# Side-chain swaps in a nanobody against a heavy-metal-associated domain

Target, a heavy-metal-associated domain-containing protein from Bacteroidota: MAKKTFQISGLHCQHCVSKVKNAIQQFEGVNKVLISNENDMVTVEAENIPDIAVLNDLLEDLGSYKLSESS

Starting nanobody: QVQLQESGGGLVQAGGSLRLSCAASGSTDSIDIMGWYRQAPGKEREFVATINSFGNPRYADSVKGRFTISRDNAKNTVYLQMNSLKPEDTAVYYCAVELLLSGSWSDEPDYWGQGTQVTVSS

Predicted structure:
């Protein structure tokens, strides 16, 4: 089981948080998604972490959400 | 509030099987992750398995291939099928849930059941 943390923009409300968590948790092999208290970081726990481009394609359909690599 | 009720524990011979069930009641719309933890006498509570609302499971290495977690979202119930049981599986098994909007970065459950004893004799 792997964990990867991304930066995220566009999370401005609790409903937005649940939408993003649910959308990513639907991917095969994704176990859990954690969102930071500041709503600026997303950690994905999965056997195989989906590519950031795949995740961003998904999030584009949901709204103005964007992941970037954490550095 | 969420209340959890475990069932299905008991005494079984090594190599045998048991099926645990845990029904959630109360504010169940907020439940995201359901799972099982266990605590043997004199040991810390340890992770066994979790399953998210989309059916994606996670297992501790010690139980992979022997235990299967599943859930029924309509009944708000999680199951643990335990096969090929060993004496080292003897523990109190706790059902646990994590809420979708706990508002925390925490990787820990929000609610716990009372536990059900599983005893595996040799």
């Amino acid at each position: 089981m792997a964990k990867k943390t991304f930066q995220i923009s566009g999370l401005h409300c609790q409903h937005c948080v649940s939408k993003v968590k649910n959308a990513i948790q639907q991917f095969e092999g994704v176990n859990k998604v954690l969102i930071s208290n500041e709503n600026d970081m997303v950690t994905v726990e999965a056997e195989n972490i989906p590519d950031i481009a795949v995740l961003n394609d998904l999030l584009e359909d949901l709204g103005s959400y964007k992941l970037s690599e954490s550095s | 509030q969420v209340q959890l009720q475990e069932s299905g524990g008991g005494l079984v011979q090594a190599g045998g099987s048991l099926r645990l069930s845990c029904a959630a009641s109360g504010s169940t719309d907020s439940i995201d992750i359901m799972g099982w933890y266990r605590q043997a006498p004199g040991k810390e509570r340890e992770f066994v398995a979790t399953i998210n609302s989309f059916g994606n499971p996670r297992y501790a290495d010690s139980v992979k291939g022997r235990f299967t977690i599943s859930r029924d979202n309509a009944k708000n119930t999680v199951y643990l099928q335990m096969n090929s049981l060993k004496p080292e599986d003897t523990a109190v098994y706790y059902c646990a849930v994590e809420l979708l909007l706990s508002g925390s970065w925490s990787d820990e459950p929000d609610y716990w059941g009372q536990g059900t004893q599983v005893t595996v004799s040799s």

The site spanned a target helix bearing Lys21, Asn22 and Gln25, the following loop, and strands carrying Asn31, Lys32 and Leu34. The binder's CDR2 lay along target residues 22–31, while CDR3 reached both helix and strands. Numbering is sequential along each chain, not by an antibody scheme. All structures and binding effects were computed, not measured.

## CDR2 and the Gln25–Asn31 segment

The predicted effect of F54Y on affinity was detrimental. Binder Phe54 had packed against target Asn22, Gln25 and Gln26, whereas the tyrosine candidate could not be placed reliably. The added hydroxyl may have been hard to accommodate.

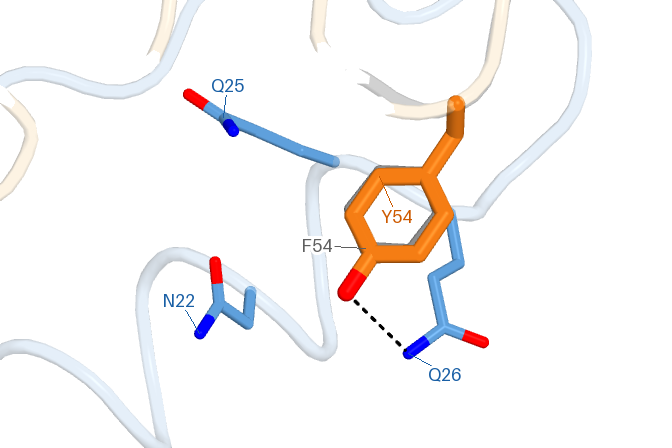
F54Y beside target Asn22, Gln25 and Gln26, with the old side chain gray, the new one orange and target residues blue. These views use one predicted model apiece and draw its polar contacts as dashes; the text counts only contacts that most of the models share.

With T50N+S104N, the binder was predicted to bind far more strongly, and it became the best design so far. Binder Asn50 kept threonine's hydrogen bond to target Asn31, while position 104 remained peripheral. Binder Asn52 gained packing on Asn31 and Asn56 a backbone hydrogen bond to it, although Arg58 stopped packing on target Glu45. A snugger fit around Asn31 may explain the gain, but neither swap was isolated.

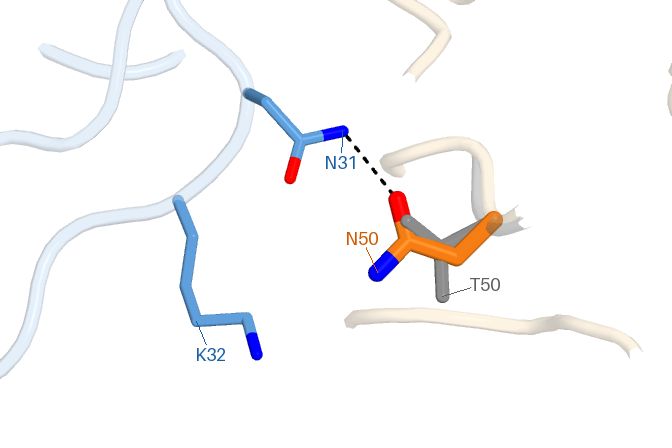
T50N beside target Asn31 and Lys32.

After N50R+F54Y, a large loss in affinity was expected. No dependable pose emerged. F54Y had already been unfavorable alone, and a long, charged arginine may have fitted poorly where binder Asn50 bonded to target Asn31.

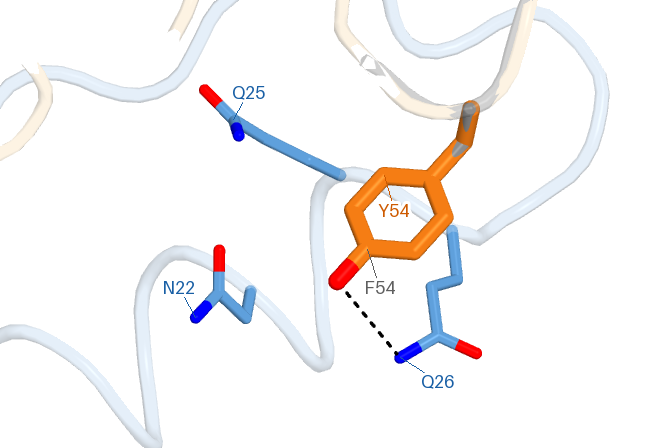
F54Y beside target Asn22, Gln25 and Gln26.

The model suggested that N50T+N104Q+D107P greatly hindered recognition, leaving the pose uncertain. Besides restoring threonine at 50, it removed binder Asp107's salt bridges to target Lys3 and Lys32. Proline lacks that charge and may also have distorted CDR3.

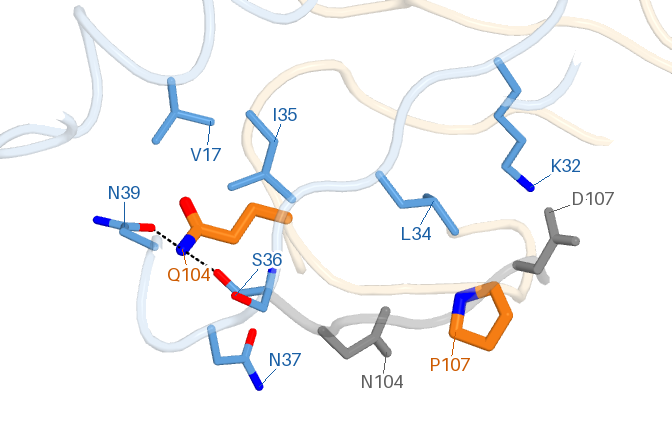
D107P and N104Q near target Lys32, Leu34, Ile35 and Asn37.

## The interface rim and the lysine patch

For D32N+R58G+S102Y, the computed effect was beneficial, and all three swaps were carried forward. Binder Asn32 retained the hydrogen bond to target Gln25. Gly58 gave up arginine's salt bridge to target Glu45 and most of its packing, while Tyr102 reached target Gln14, where serine had made no lasting contact. Binder Ile33 gained packing on target Lys32, as Leu101 and Asp107 lost some. The Glu45 bridge thus appeared dispensable in this combination.

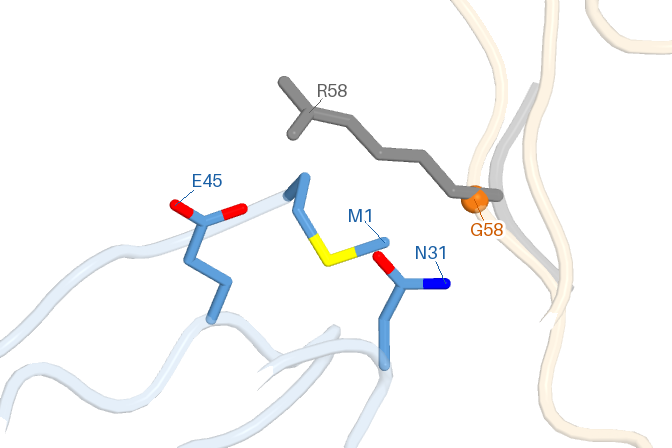
R58G near target Met1, Asn31 and Glu45.

The S106A candidate was predicted to bind more strongly and became the best design so far. Neither serine nor alanine touched the target steadily, but binder Gly103 gained a backbone-to-backbone hydrogen bond with target Ile35. Alanine may have acted indirectly, through the shape of CDR3.

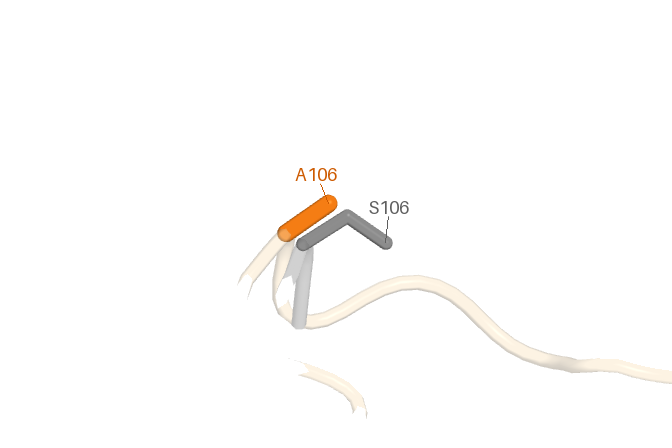
S106A, with no target residue close enough to be drawn.

After N56R+Y102S+D107F, modelled affinity fell far below that of the best design so far, with no reliable pose. Binder Asn56 had hydrogen-bonded to the backbone of target Gln25, Phe27 and Val30, which probably required a compact amide. Also removed were Asp107's charge and Tyr102, whose backbone by then bonded to target Lys21.

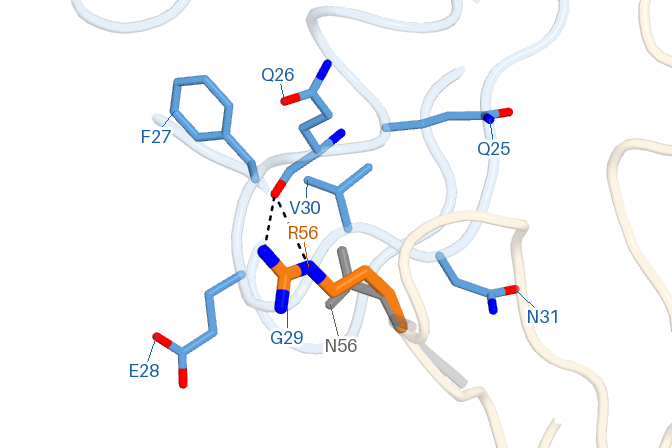
N56R beside the target segment from Gln25 to Asn31.

The model suggested that D107S hindered recognition. Binder Ser107 still packed on target Leu34 and hydrogen-bonded to Lys32, but the salt bridges to Lys3 and Lys32 disappeared, along with the backbone bonds of binder Tyr102 and Gly103. Attraction to the lysines apparently outweighed aspartate's proximity to the like-charged target Glu45.

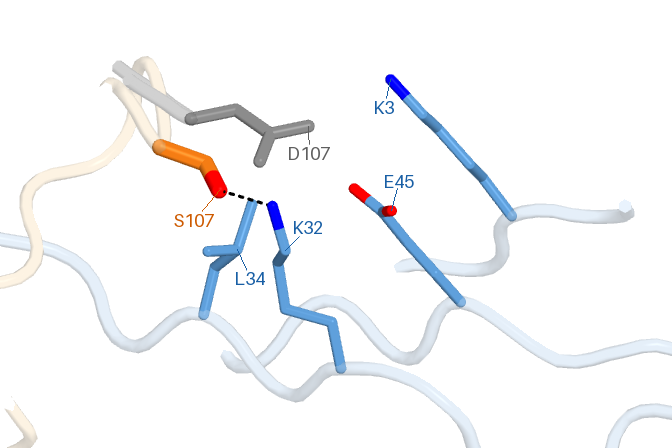
D107S among target Lys3, Lys32, Leu34 and Glu45.

## Packing on the helix and adjoining strand

The predicted effect of I33K+S53N+F54N was strongly detrimental, and the complex was poorly defined. Binder Ser53 had only grazed target Asn22. Likelier causes were the positive charge introduced where Ile33 had packed on target Lys32, and the loss of Phe54's ring from the helix.

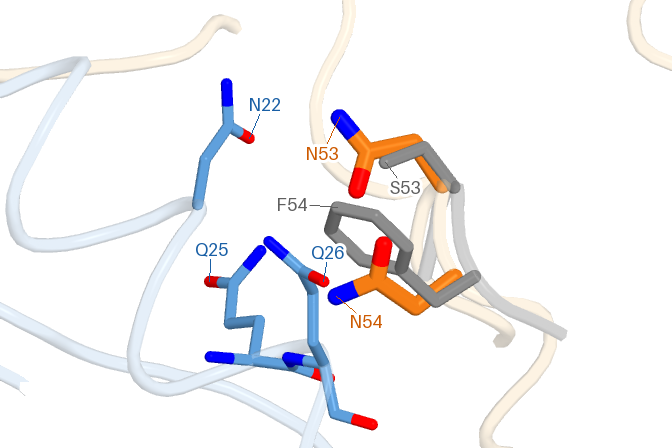
F54N and S53N, laid onto the earlier design's pose, near target Asn22, Gln25 and Gln26.

With N32D+N56Y+L100F, the binder was expected to bind far more weakly. Binder Asp32 and Phe100 kept their predecessors' contacts. Tyr56 packed on target Phe27 and Glu28 but lost asparagine's hydrogen bonds to the backbone of Gln25, Phe27 and Val30, and binder Asn52 also let go of Gln25. Aromatic packing seemed a poor substitute for this network, although N56Y was not tested alone.

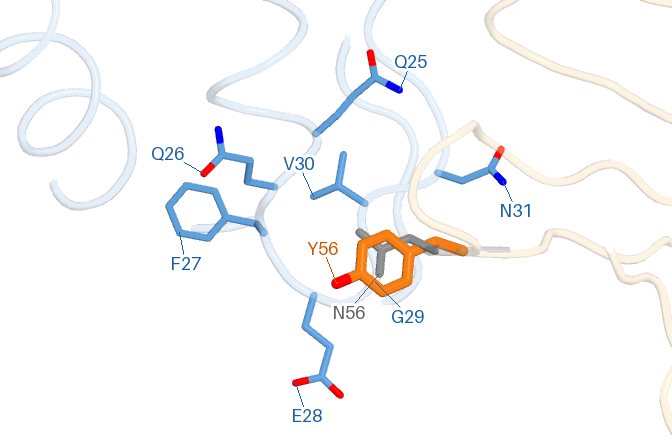
N56Y beside target Gln25, Phe27, Glu28 and Val30.

After I33F+N50F+I51V, a large drop in affinity was computed, without a trustworthy pose. Binder Ile51 had scarcely met the target. The two new rings may have crowded target Asn31 and Lys32, and phenylalanine could not supply Asn50's side-chain hydrogen bond.

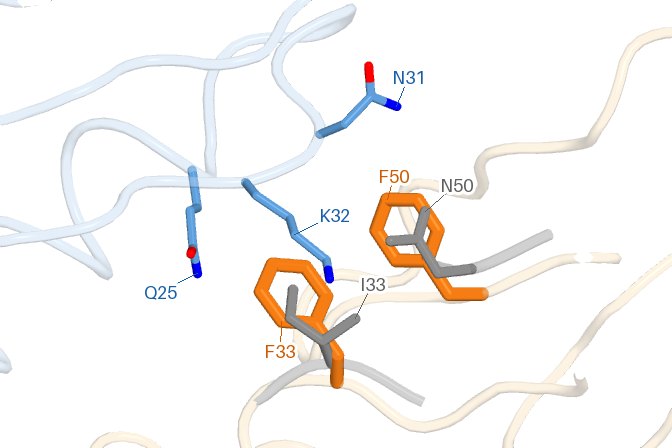
I33F and N50F near target Gln25, Asn31 and Lys32.

The model suggested that L100F alone hindered recognition. Binder Phe100 packed on target Lys21 and Asn22 but lacked leucine's contact with Ser18 and its backbone hydrogen bond to Lys21. Both had survived in the earlier candidate containing L100F, so these losses may not fully explain the result.

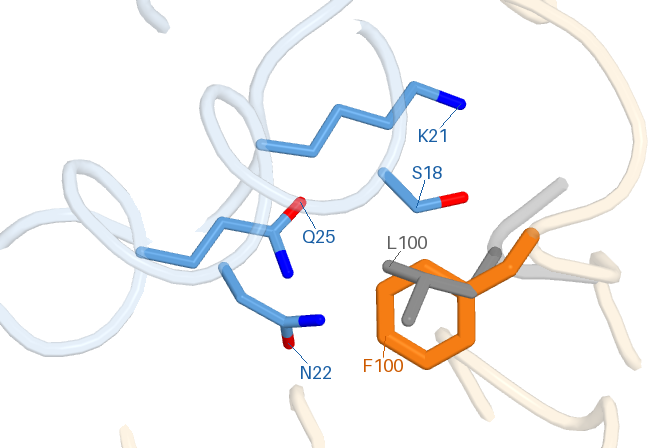
L100F against target Ser18, Lys21 and Asn22.

## The strand face and the surrounding loops

For L99Y+N104Y+W105M, the predicted effect was strongly detrimental. Binder Trp105 had covered target Leu34, Ile35, Ser36, Met41, Val42 and Thr43, whereas methionine packed only on Asn37. Tyr104 gained a hydrogen bond to target Gln14 and packing on Val17 and Ile35, Tyr99 made no lasting contact, and Gly103 lost its backbone bond. Removing the broad indole from this largely nonpolar surface was probably the main cost.

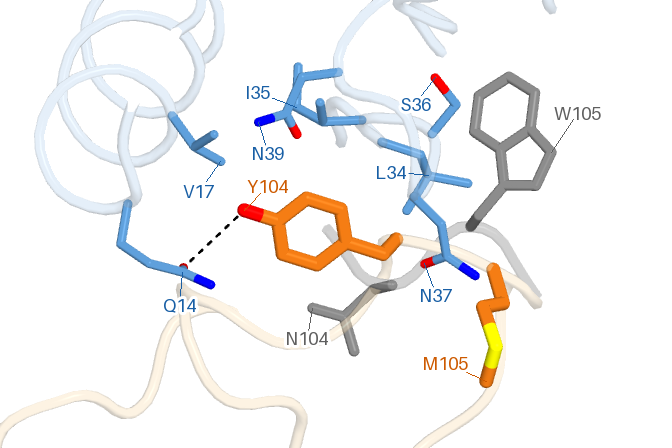
W105M and N104Y near target Gln14, Val17, Leu34, Ile35 and Asn37.

The S53N+F54Y+N56D candidate was modelled as binding far more weakly and had no clear placement. It repeated the unfavorable tyrosine at 54. In addition, aspartate lacks the side-chain hydrogen-bond donor with which binder Asn56 probably engaged the target's backbone carbonyls.

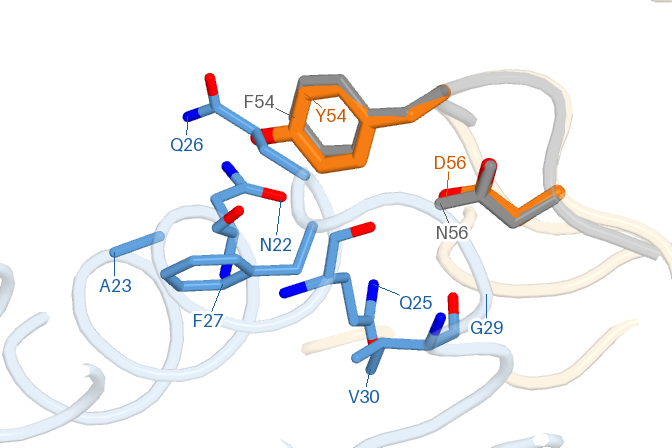
N56D and F54Y, laid onto the earlier design's pose, near target Asn22, Gln25, Phe27 and Val30.

After I33Y+S53D+G103S, a loss in affinity was expected. Binder Tyr33 added hydrogen bonds to target Gln25 and the Val33 backbone, while Asp53 made no steady contact. The backbone bond to target Ile35 passed from binder position 103 to Asn104, and Leu100's bond to target Lys21 and Asp107's bridge to Lys3 vanished. A shift in CDR3 may have outweighed the new contacts.

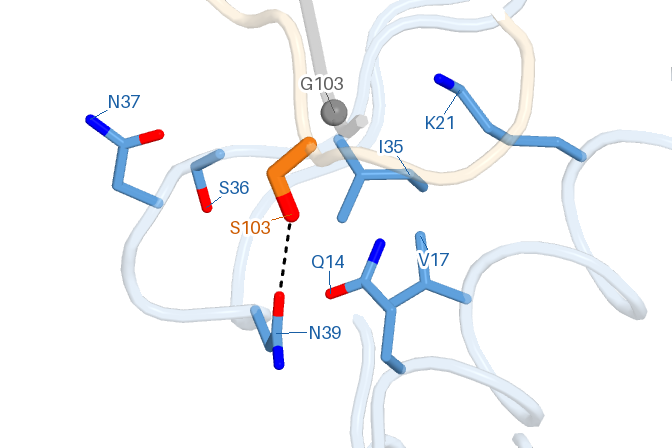
G103S near target Ile35, Ser36 and Asn37.

The model suggested that N52Y+L100N+G103L severely hindered recognition, and gave no reliable pose. Tyrosine replaced binder Asn52, which had bonded to the backbone of target Gln25, Val30 and Asn31. Position 100 lost its nonpolar side chain against the helix, and leucine added bulk where Gly103 approached target Ile35. Any of these could have contributed.

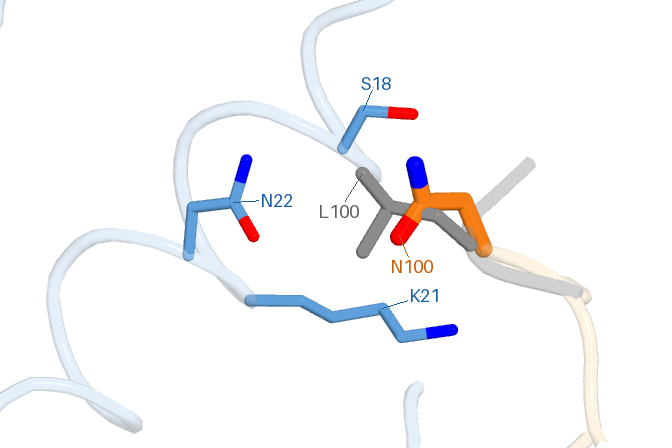
L100N, laid onto the earlier design's pose, beside target Ser18, Lys21 and Asn22.

The computed effect of F54N+L100T+D107K was strongly detrimental, again with an uncertain pose. Smaller polar residues replaced binder Phe54 and Leu100 on the helix, and Lys107 presumably repelled target Lys3 and Lys32, which aspartate had attracted.

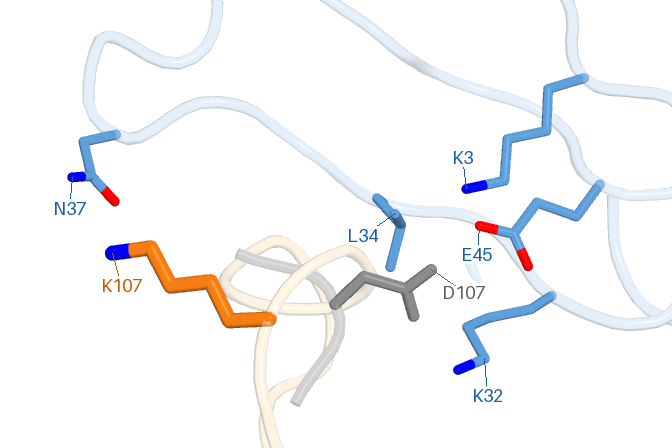
D107K, laid onto the earlier design's pose, near target Lys3, Lys32 and Glu45.

## What the target favored

The best design overall carried D32N+T50N+R58G+S102Y+S104N+S106A. It was predicted to bind far more strongly than the starting nanobody, through a confidently modelled interface.

Final nanobody: QVQLQESGGGLVQAGGSLRLSCAASGSTDSINIMGWYRQAPGKEREFVANINSFGNPGYADSVKGRFTISRDNAKNTVYLQMNSLKPEDTAVYYCAVELLLYGNWADEPDYWGQGTQVTVSS

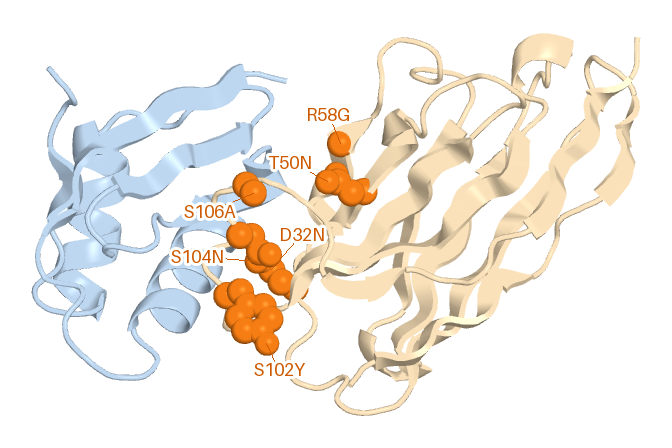
The final complex, with the target pale blue, the binder pale orange and side chains that differ from the start as orange spheres.

The predictions favored compact amides at binder positions 50, 52 and 56, hydrogen-bonding to target Asn31 and the Gln25–Asn31 backbone. They favored nonpolar packing by binder Phe54 and Leu100 on the helix, Trp105 across the Leu34 and Met41 strands, and Ile33 on target Lys32. Acidic side chains at binder 98 and 107 complemented Lys32, with Asp107 also reaching Lys3. Ala106 was preferred to serine, possibly because it helped binder Gly103 pair with target Ile35.

Single swaps argued against tyrosine at 54, phenylalanine at 100 and an uncharged serine at 107. Less certainly, because the evidence came from combined swaps, the predictions disfavored bulky or charged replacements for the CDR2 asparagines, a smaller side chain at 105, any side chain at 103, and positive charge facing the target's lysines.